Mutating a nanobody against a bacterial four helix bundle protein

The starting design is a 123-residue nanobody that sits against a largely helical surface of its target, a bacterial four helix bundle protein. All structures and changes in binding described here come from computation, not from measurement.

Target sequence: MNSFRELTVWQQSMILVEEVYTITKQFPNDETFGLTSQMRRATVSIPSNIAEGYVRKNTKEYIHFLYIALGSLGELDTQIEIADRLKYFQTQKELTSRITEIRQMLYGLIQALKRKIQ

Starting design: DVQLVESGGGLVQAGGSLRLSCAASGFTFSDYTMYWGRQAPGKGREWVSGISADDGTAYYASSVKGRFTISRDNAKNTLYLQMNNLKPEDTALYYCATMRFDDPEKVKPLFYWGQGTQVTVSS

This is the structural model for those sequences.
């Protein structure tokens, strides 16, 4: 049975979720309902929208959910930079590379799907 | 077949500039998001910049942001990287790349990259 769980982009996004939850545990308590909550929401949205788009039987809907995931990745990328500038943690090269590769895979999937409907 | 051929590398003093080019063939260039990566001696590959096929949105690694500019000319099937204020740590083999899902039902993407062009920045 084909599953979104086999998609490399989904698997990498799930790892990103774990990283963000670990990172945000070290944030100041006064961020609990601020940056911590916002980052956790943004990161969970990425694999969630990939999975939802995948299970739809409509290519245009799949593209739509992948764009939502891409938007959440951009939001999260910005929030990570904010947290780094505020000295809440120090961004590691592995995290930056994972975000970049997820972005690459989202764009690649969207472009392949767009070619399919042309 | 997909071919990516980089040029424009060379030896430059710190603070200098170089412009890299990547000539692409074997695919519809305008449909694909394009990337620059680099590999310093004895180090792993790192992504430097990318430019989306969709809306031309560019992104940059934090180490090069504000110094490097990616661009593309779809009429010439050519990708560019303008590198300003070069530093010794920018010394690397620079390669252009693209990622394809030839079949969107495939589990894994396919990466294509060129042989690269050497950039050496002397202090």
């Amino acid at each position: 049975m084909n599953s979104f769980r086999e998609l490399t982009v989904w698997q990498q996004s799930m790892i990103l979720v774990e990283e963000v939850y670990t990172i945000t545990k070290q944030f100041p308590n006064d961020e609990t309902f601020g940056l911590t909550s916002q980052m956790r929401r943004a990161t969970v949205s990425i694999p969630s929208n990939i999975a939802e788009g995948y299970v739809r039987k409509n290519t245009k809907e799949y593209i739509h959910f992948l764009y939502i995931a891409l938007g959440s990745l951009g939001e999260l990328d910005t929030q990570i930079e904010i947290a780094d500038r505020l000295k809440y943690f120090q961004t590691q090269k592995e995290l930056t590379s994972r975000i970049t590769e997820i972005r690459q895979m989202l764009y690649g999937l969207i472009q392949a799907l767009k070619r399919k409907i042309q | 077949d997909v071919q990516l051929v980089e040029s424009g590398g060379g030896l430059v003093q710190a603070g200098g500039s170089l412009r890299l080019s990547c000539a692409a063939s074997g695919f519809t260039f305008s449909d694909y998001t394009m990337y620059w990566g680099r590999q310093a001696p004895g180090k792993g590959r790192e992504w430097v910049s990318g430019i989306s096929a969709d809306d031309g949105t560019a992104y940059y690694a934090s180490s090069v942001k504000g110094r490097f500019t990616i661009s593309r000319d779809n009429a010439k099937n050519t990708l560019y990287l303008q590198m300003n204020n070069l530093k010794p740590e920018d010394t690397a083999l620079y390669y252009c790349a693209t990622m394809r899902f030839d079949d969107p039902e495939k589990v894994k993407p396919l990466f294509y990259w060129g042989q690269g062009t050497q950039v050496t920045v002397s202090s």

The binder's CDR3 loop supplies much of the nonpolar contact. Its M99 lies against target Q104 and M105, F101 covers target G108 and L109, and P104 and P109 meet target L113 and M105, respectively. Binder V107 rests on target E6 and pairs its backbone with that of target T8.

In CDR1, T33 hydrogen bonds to target Q111 and Y35 leans on target Q104. In CDR2, S52 meets target Y107, Y59 meets target R103, and D54 forms a hydrogen bond to target Y67 and a salt bridge with target K114. From the framework, W47 lies across target T100 and Q104, and E46 pairs with target K93. This design is the first lead.

1. Y32->K sends predicted binding sharply downward. In the current lead, this CDR1 tyrosine only grazes target Q111 and R115, yet with lysine the binder cannot be reliably placed on the target. Since little direct contact is at stake, a plausible cause is repulsion between the new positive charge and target R115. The mutation is dropped.

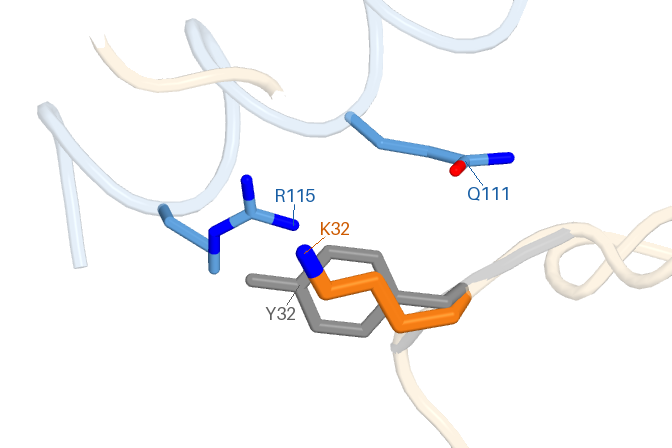
Y32->K overlaid on the lead's pose near target Q111 and R115, with the old side chain gray, the new one orange and target residues blue. Throughout, dashed lines are the polar contacts of just the one model drawn; the text goes by what most predictions agree on, which may be fewer bonds.

2. Computed against the current lead, D54->R/T57->S/Y59->F is strongly negative for binding. No dependable complex emerges with these CDR2 mutations. Arginine puts a positive charge where aspartate pairs with target K114, making it the natural suspect. However, the variant also trims binder T57, at the edge of target Y107, and removes the hydroxyl from the ring beside target R103, so the blame cannot be assigned. None is kept.

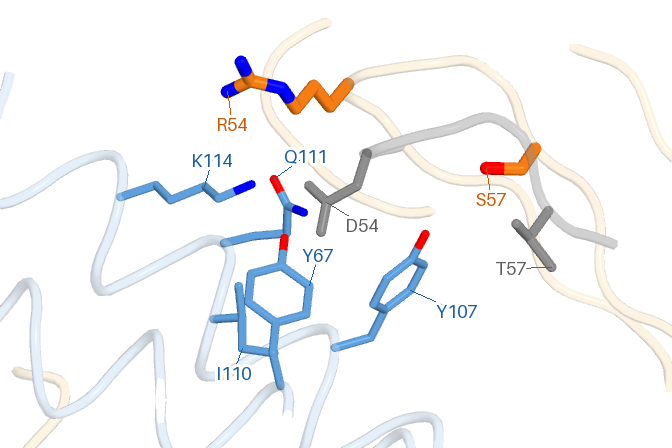
D54->R/T57->S with target Y67, Y107, I110, Q111 and K114.

3. The Y59->L/P104->F variant is predicted to be highly detrimental. Leucine replaces a flat CDR2 ring against target R103, while phenylalanine puts a bulky group in place of the rigid CDR3 proline beside target L113. Both new residues are nonpolar, so altered shape may be the trouble, but the variant has no trustworthy bound structure in which to check. The lead stands.

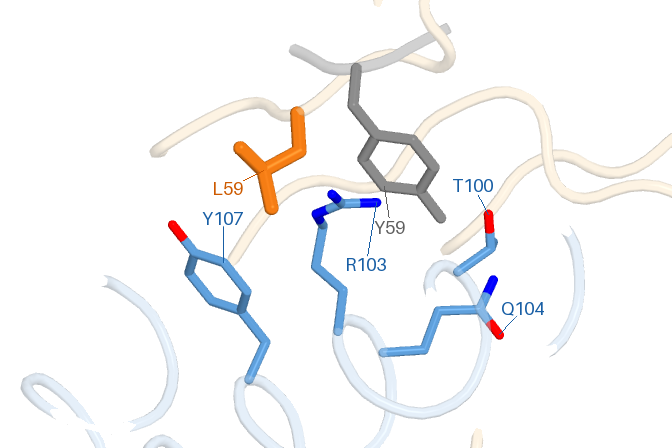
Y59->L among target T100, R103, Q104 and Y107.

4. In silico, D54->S/M99->R/F101->R should greatly lower affinity for the target. Serine gives up the charge that pairs with target K114, and two arginines enter CDR3 where nonpolar side chains cover target M105, G108 and L109. Burying charge without a partner is costly, which could explain why no clear binding mode is found, although the three effects are not separated. All are discarded.

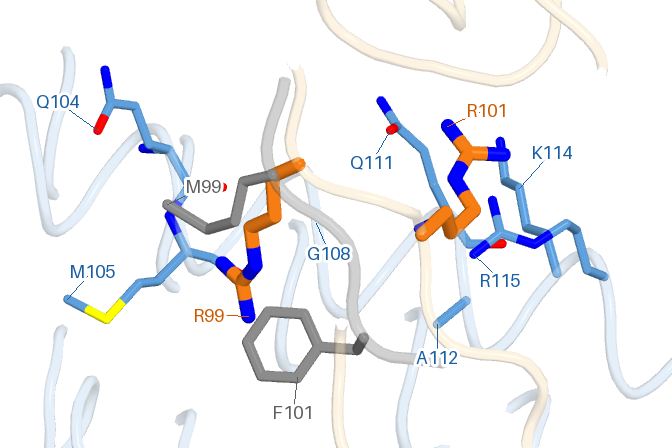
M99->R/F101->R overlaid on the lead's pose near target Q104, M105, G108, A112 and R115.

5. When introduced into this binder, P104->D/P109->E is expected to impair binding severely. The two CDR3 prolines lie against target L113 and M105, and without them the binder's position becomes uncertain. Carboxylates are poor partners for those nonpolar side chains, and removing prolines may also loosen the loop. The lead is unchanged.

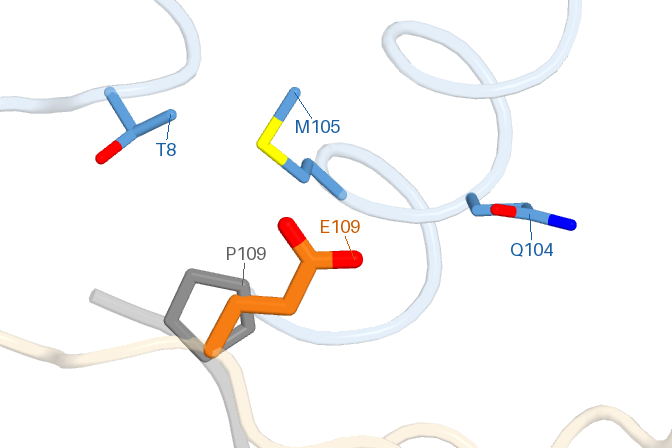
P109->E overlaid on the lead's pose beside target T8, Q104 and M105.

6. Y32->L/F101->Y/V107->H leaves predicted binding about where it is. Leucine skims target Q111 and R115 as the old side chain does, and the new tyrosine still covers target G108 and L109. Histidine loses valine's hydrogen bonds to target T8, but reaches target N2 and L7 and hydrogen bonds to target E6. Binder E105 also gains a salt bridge with target K116. Gains and losses may cancel, so the individual mutations need not be neutral. The variant is not adopted.

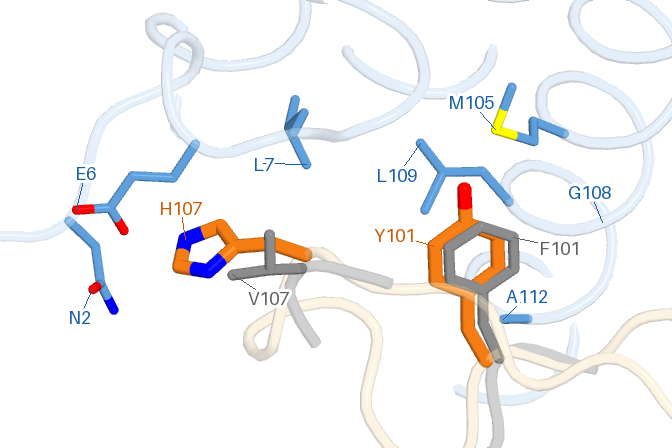
V107->H/F101->Y with target N2, E6, L7, M105, G108 and L109.

7. Compared with the current lead, F101->R alone is computed to be strongly negative for binding. Target G108 has no side chain, leaving a shallow patch beside target L109 that a flat ring can cover. A flexible, charged arginine probably suits this patch poorly, and no convincing complex is obtained. The mutation is rejected, and it would by itself suffice to account for the loss in variant 4.

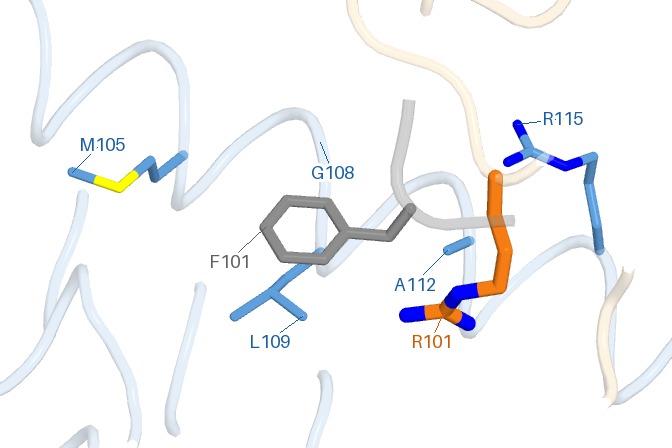
F101->R overlaid on the lead's pose facing target M105, G108, L109, A112 and R115.

8. For Y35->T/D54->W/F101->R, the computed verdict is highly detrimental. Threonine shortens the CDR1 side chain that reaches target Q104, and tryptophan cannot form the salt bridge with target K114. The binder again lacks a reliable placement. Because F101->R is so damaging alone, the result says little about its two companions, and none is retained.

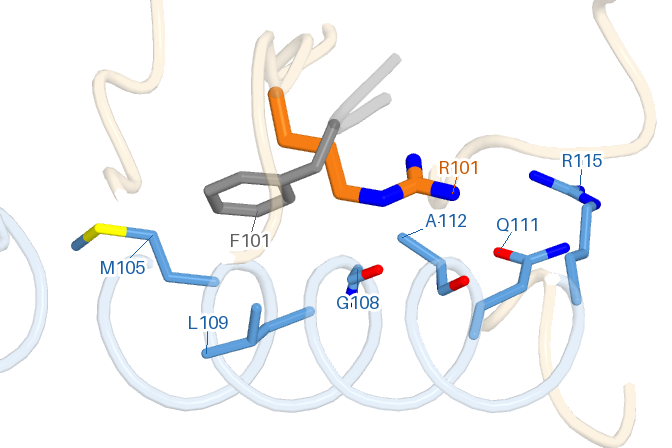
F101->R with target M105, G108, L109, Q111, A112 and R115.

9. By computation, Y32->N/P109->E should reduce affinity by a wide margin. Asparagine alters a glancing contact with target Q111 and R115, whereas glutamate replaces a proline seated on target M105. The bound arrangement is unresolved. P109->E also appears in variant 5, which casts suspicion on an acid beside the methionine, though neither variant isolates it. The starting design remains the lead.

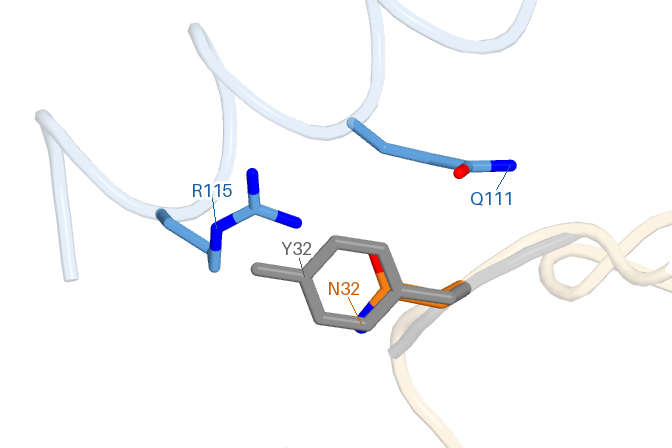
Y32->N overlaid on the lead's pose beside target Q111 and R115.

10. Introduced on its own, F101->Y is predicted to improve binding. The ring still covers target G108 and L109, and the residue now hydrogen bonds to the backbone of target M105. Tyrosine thus appears to preserve the fit while its hydroxyl adds a polar anchor. Other contacts shift too: binder K106 settles against target L109 and A112, and binder V107 against target L7, while binder S52 and P104 ease away from target Y107 and L113, respectively. This variant becomes the current lead.

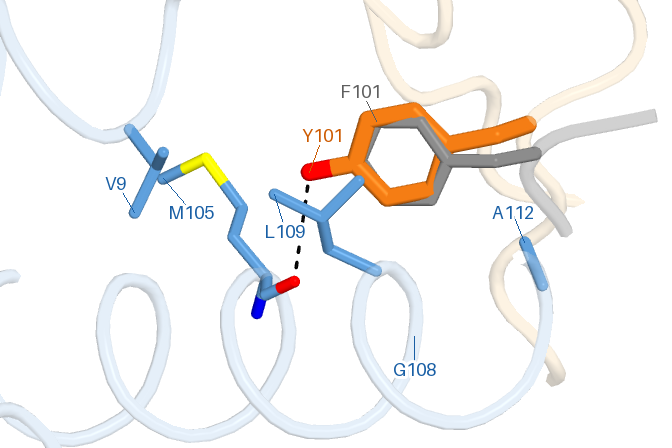
F101->Y with target V9, M105, G108, L109 and A112.

11. Y59->A moves predicted binding steeply downward. In the current lead, this CDR2 tyrosine only brushes target R103, yet cutting it to a methyl group leaves no well-defined complex. The contacts do not explain so large a loss; the ring may help support the binder's own surface. The tyrosine stays.

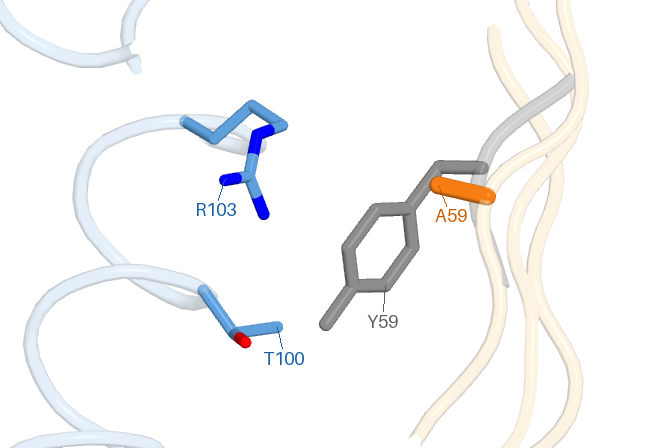
Y59->A beside target T100 and R103.

12. Computed against the current lead, D31->S/S52->I is positive for binding. In CDR1, serine keeps the backbone hydrogen bond to target R115 but gives up aspartate's packing against it. In CDR2, isoleucine lies against target Y107, which the old serine scarcely reaches. Added nonpolar contact with that ring is a reasonable explanation, although neither mutation is tested alone. Both join F101->Y in the new lead.

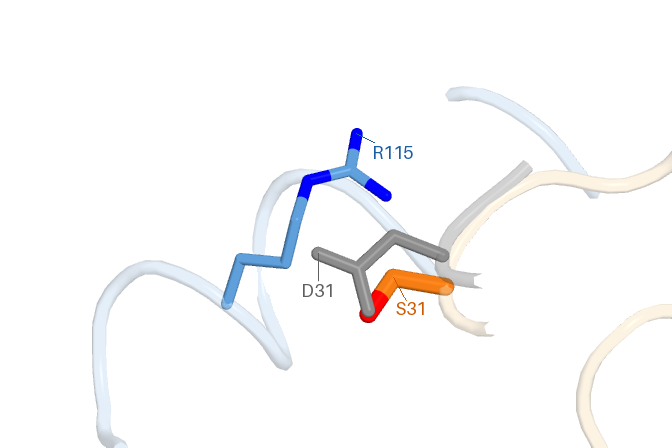
D31->S next to target R115.

13. The A53->L/Y101->A variant is modelled as highly detrimental. Leucine adds bulk at a CDR2 position that just reaches target Q111. Alanine removes both the ring over target G108 and L109 and the hydrogen bond to the target M105 backbone. No secure binding mode remains, consistent with a need for that ring, though crowding by leucine may contribute. Neither mutation is carried forward.

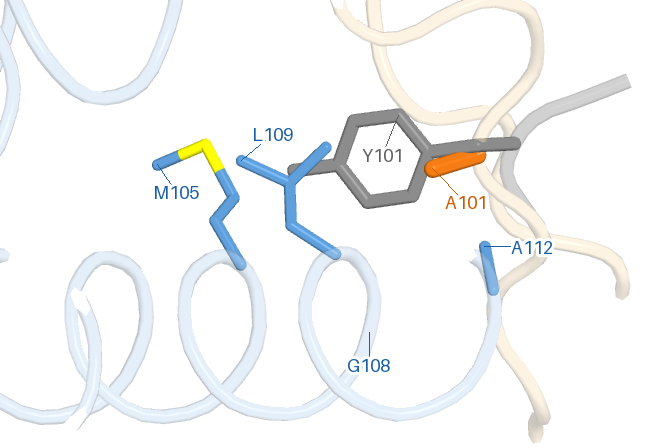
Y101->A opposite target M105, G108, L109 and A112.

14. In silico, Y32->E/Y101->N should weaken affinity greatly. Binder Y32 rests against target R115 in the current lead, and glutamate could in principle pair with that arginine, but the complex is too uncertain to show whether it does. Asparagine can form hydrogen bonds, yet is probably too short and polar to replace a ring over target G108 and L109. The lead keeps both tyrosines.

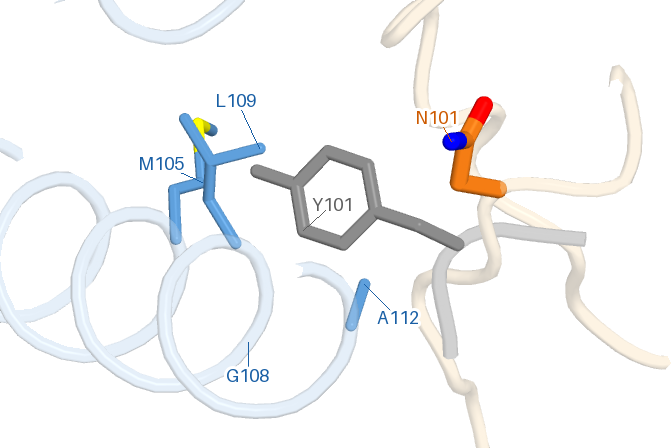
Y101->N with target M105, G108, L109 and A112.

15. When introduced together, Y32->R/I52->E/K106->E are expected to impair binding severely. Arginine brings a like charge toward target R115, one glutamate replaces the nonpolar contact with target Y107, and the other puts an acid where the CDR3 lysine lies along target L109 and A112. Any of these could explain why the binder finds no definite position. All three are set aside.

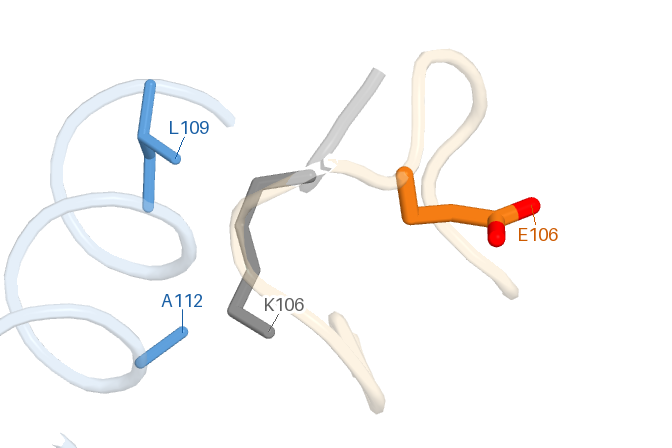
K106->E beside target L109 and A112.

16. Y32->N/K106->L/F111->Q shifts predicted binding upward. Leucine keeps lysine's contacts with target L109 and A112 and extends to target L113, a natural match for this nonpolar patch. Also in CDR3, the binder's new Q111 hydrogen bonds to target Q104, where phenylalanine simply packs. Asparagine trades tyrosine's packing against target R115 for a light touch on target Q111 and R115. Elsewhere, binder W47 gains packing and a hydrogen bond with target E101. There are apparent costs: binder S31 loses its hydrogen bond to target R115, binder R100 approaches that like charge, and binder Y59 loses the packing and hydrogen bond it makes with target Y107 in the lead. The gain belongs to the set, and all three mutations are kept.

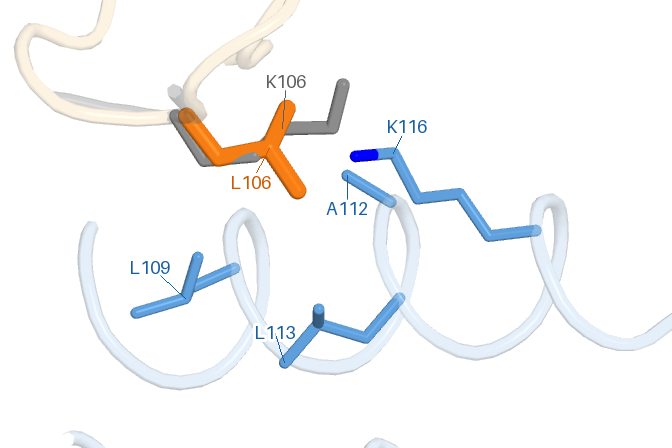
K106->L with target L109, A112, L113 and K116.

The best design overall is variant 16, which carries D31->S/Y32->N/S52->I/F101->Y/K106->L/F111->Q and is predicted to bind far better than the starting design.

Final design: DVQLVESGGGLVQAGGSLRLSCAASGFTFSSNTMYWGRQAPGKGREWVSGIIADDGTAYYASSVKGRFTISRDNAKNTLYLQMNNLKPEDTALYYCATMRYDDPELVKPLQYWGQGTQVTVSS

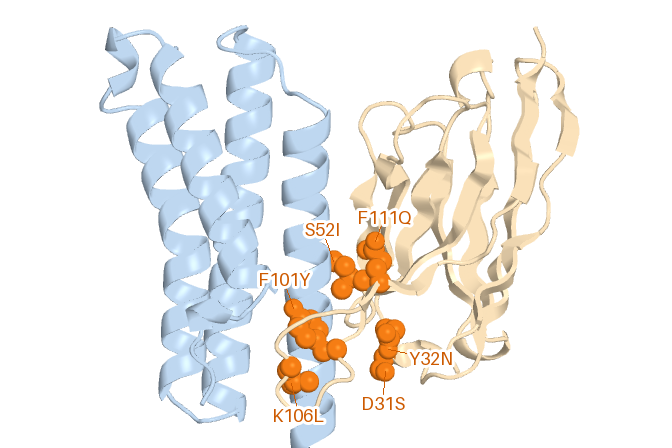
The whole final complex, with the target pale blue, the binder pale orange and side chains that differ from the start as orange spheres.

The predictions favor a binder that covers the target's helical patch of M105, G108, L109, A112 and L113 with aromatic and aliphatic side chains. The clearest preference is for a ring at binder position 101, with tyrosine ahead of phenylalanine, probably because it also bonds to the target backbone. Binder M99, L106 and P109 complete this cover, and binder V107 pairs with the backbone of target T8. Isoleucine at binder position 52, leucine at 106 and glutamine at 111 belong to favored variants, though each is supported only in combination.

Around this center, the favored designs retain polar links from binder T33 to target Q111, from binder D54 to target Y67 and K114, and from binder E46 to target K93. They also keep the rings of binder Y35, W47 and Y59, the last of which matters more than its contacts suggest. Binder position 32 can accept neutral leucine or asparagine alongside other mutations. The predictions argue most directly against lysine at binder position 32, arginine at 101 and alanine at 59. More tentatively, they argue against small residues at binder position 101 and against acids facing the target's nonpolar surface.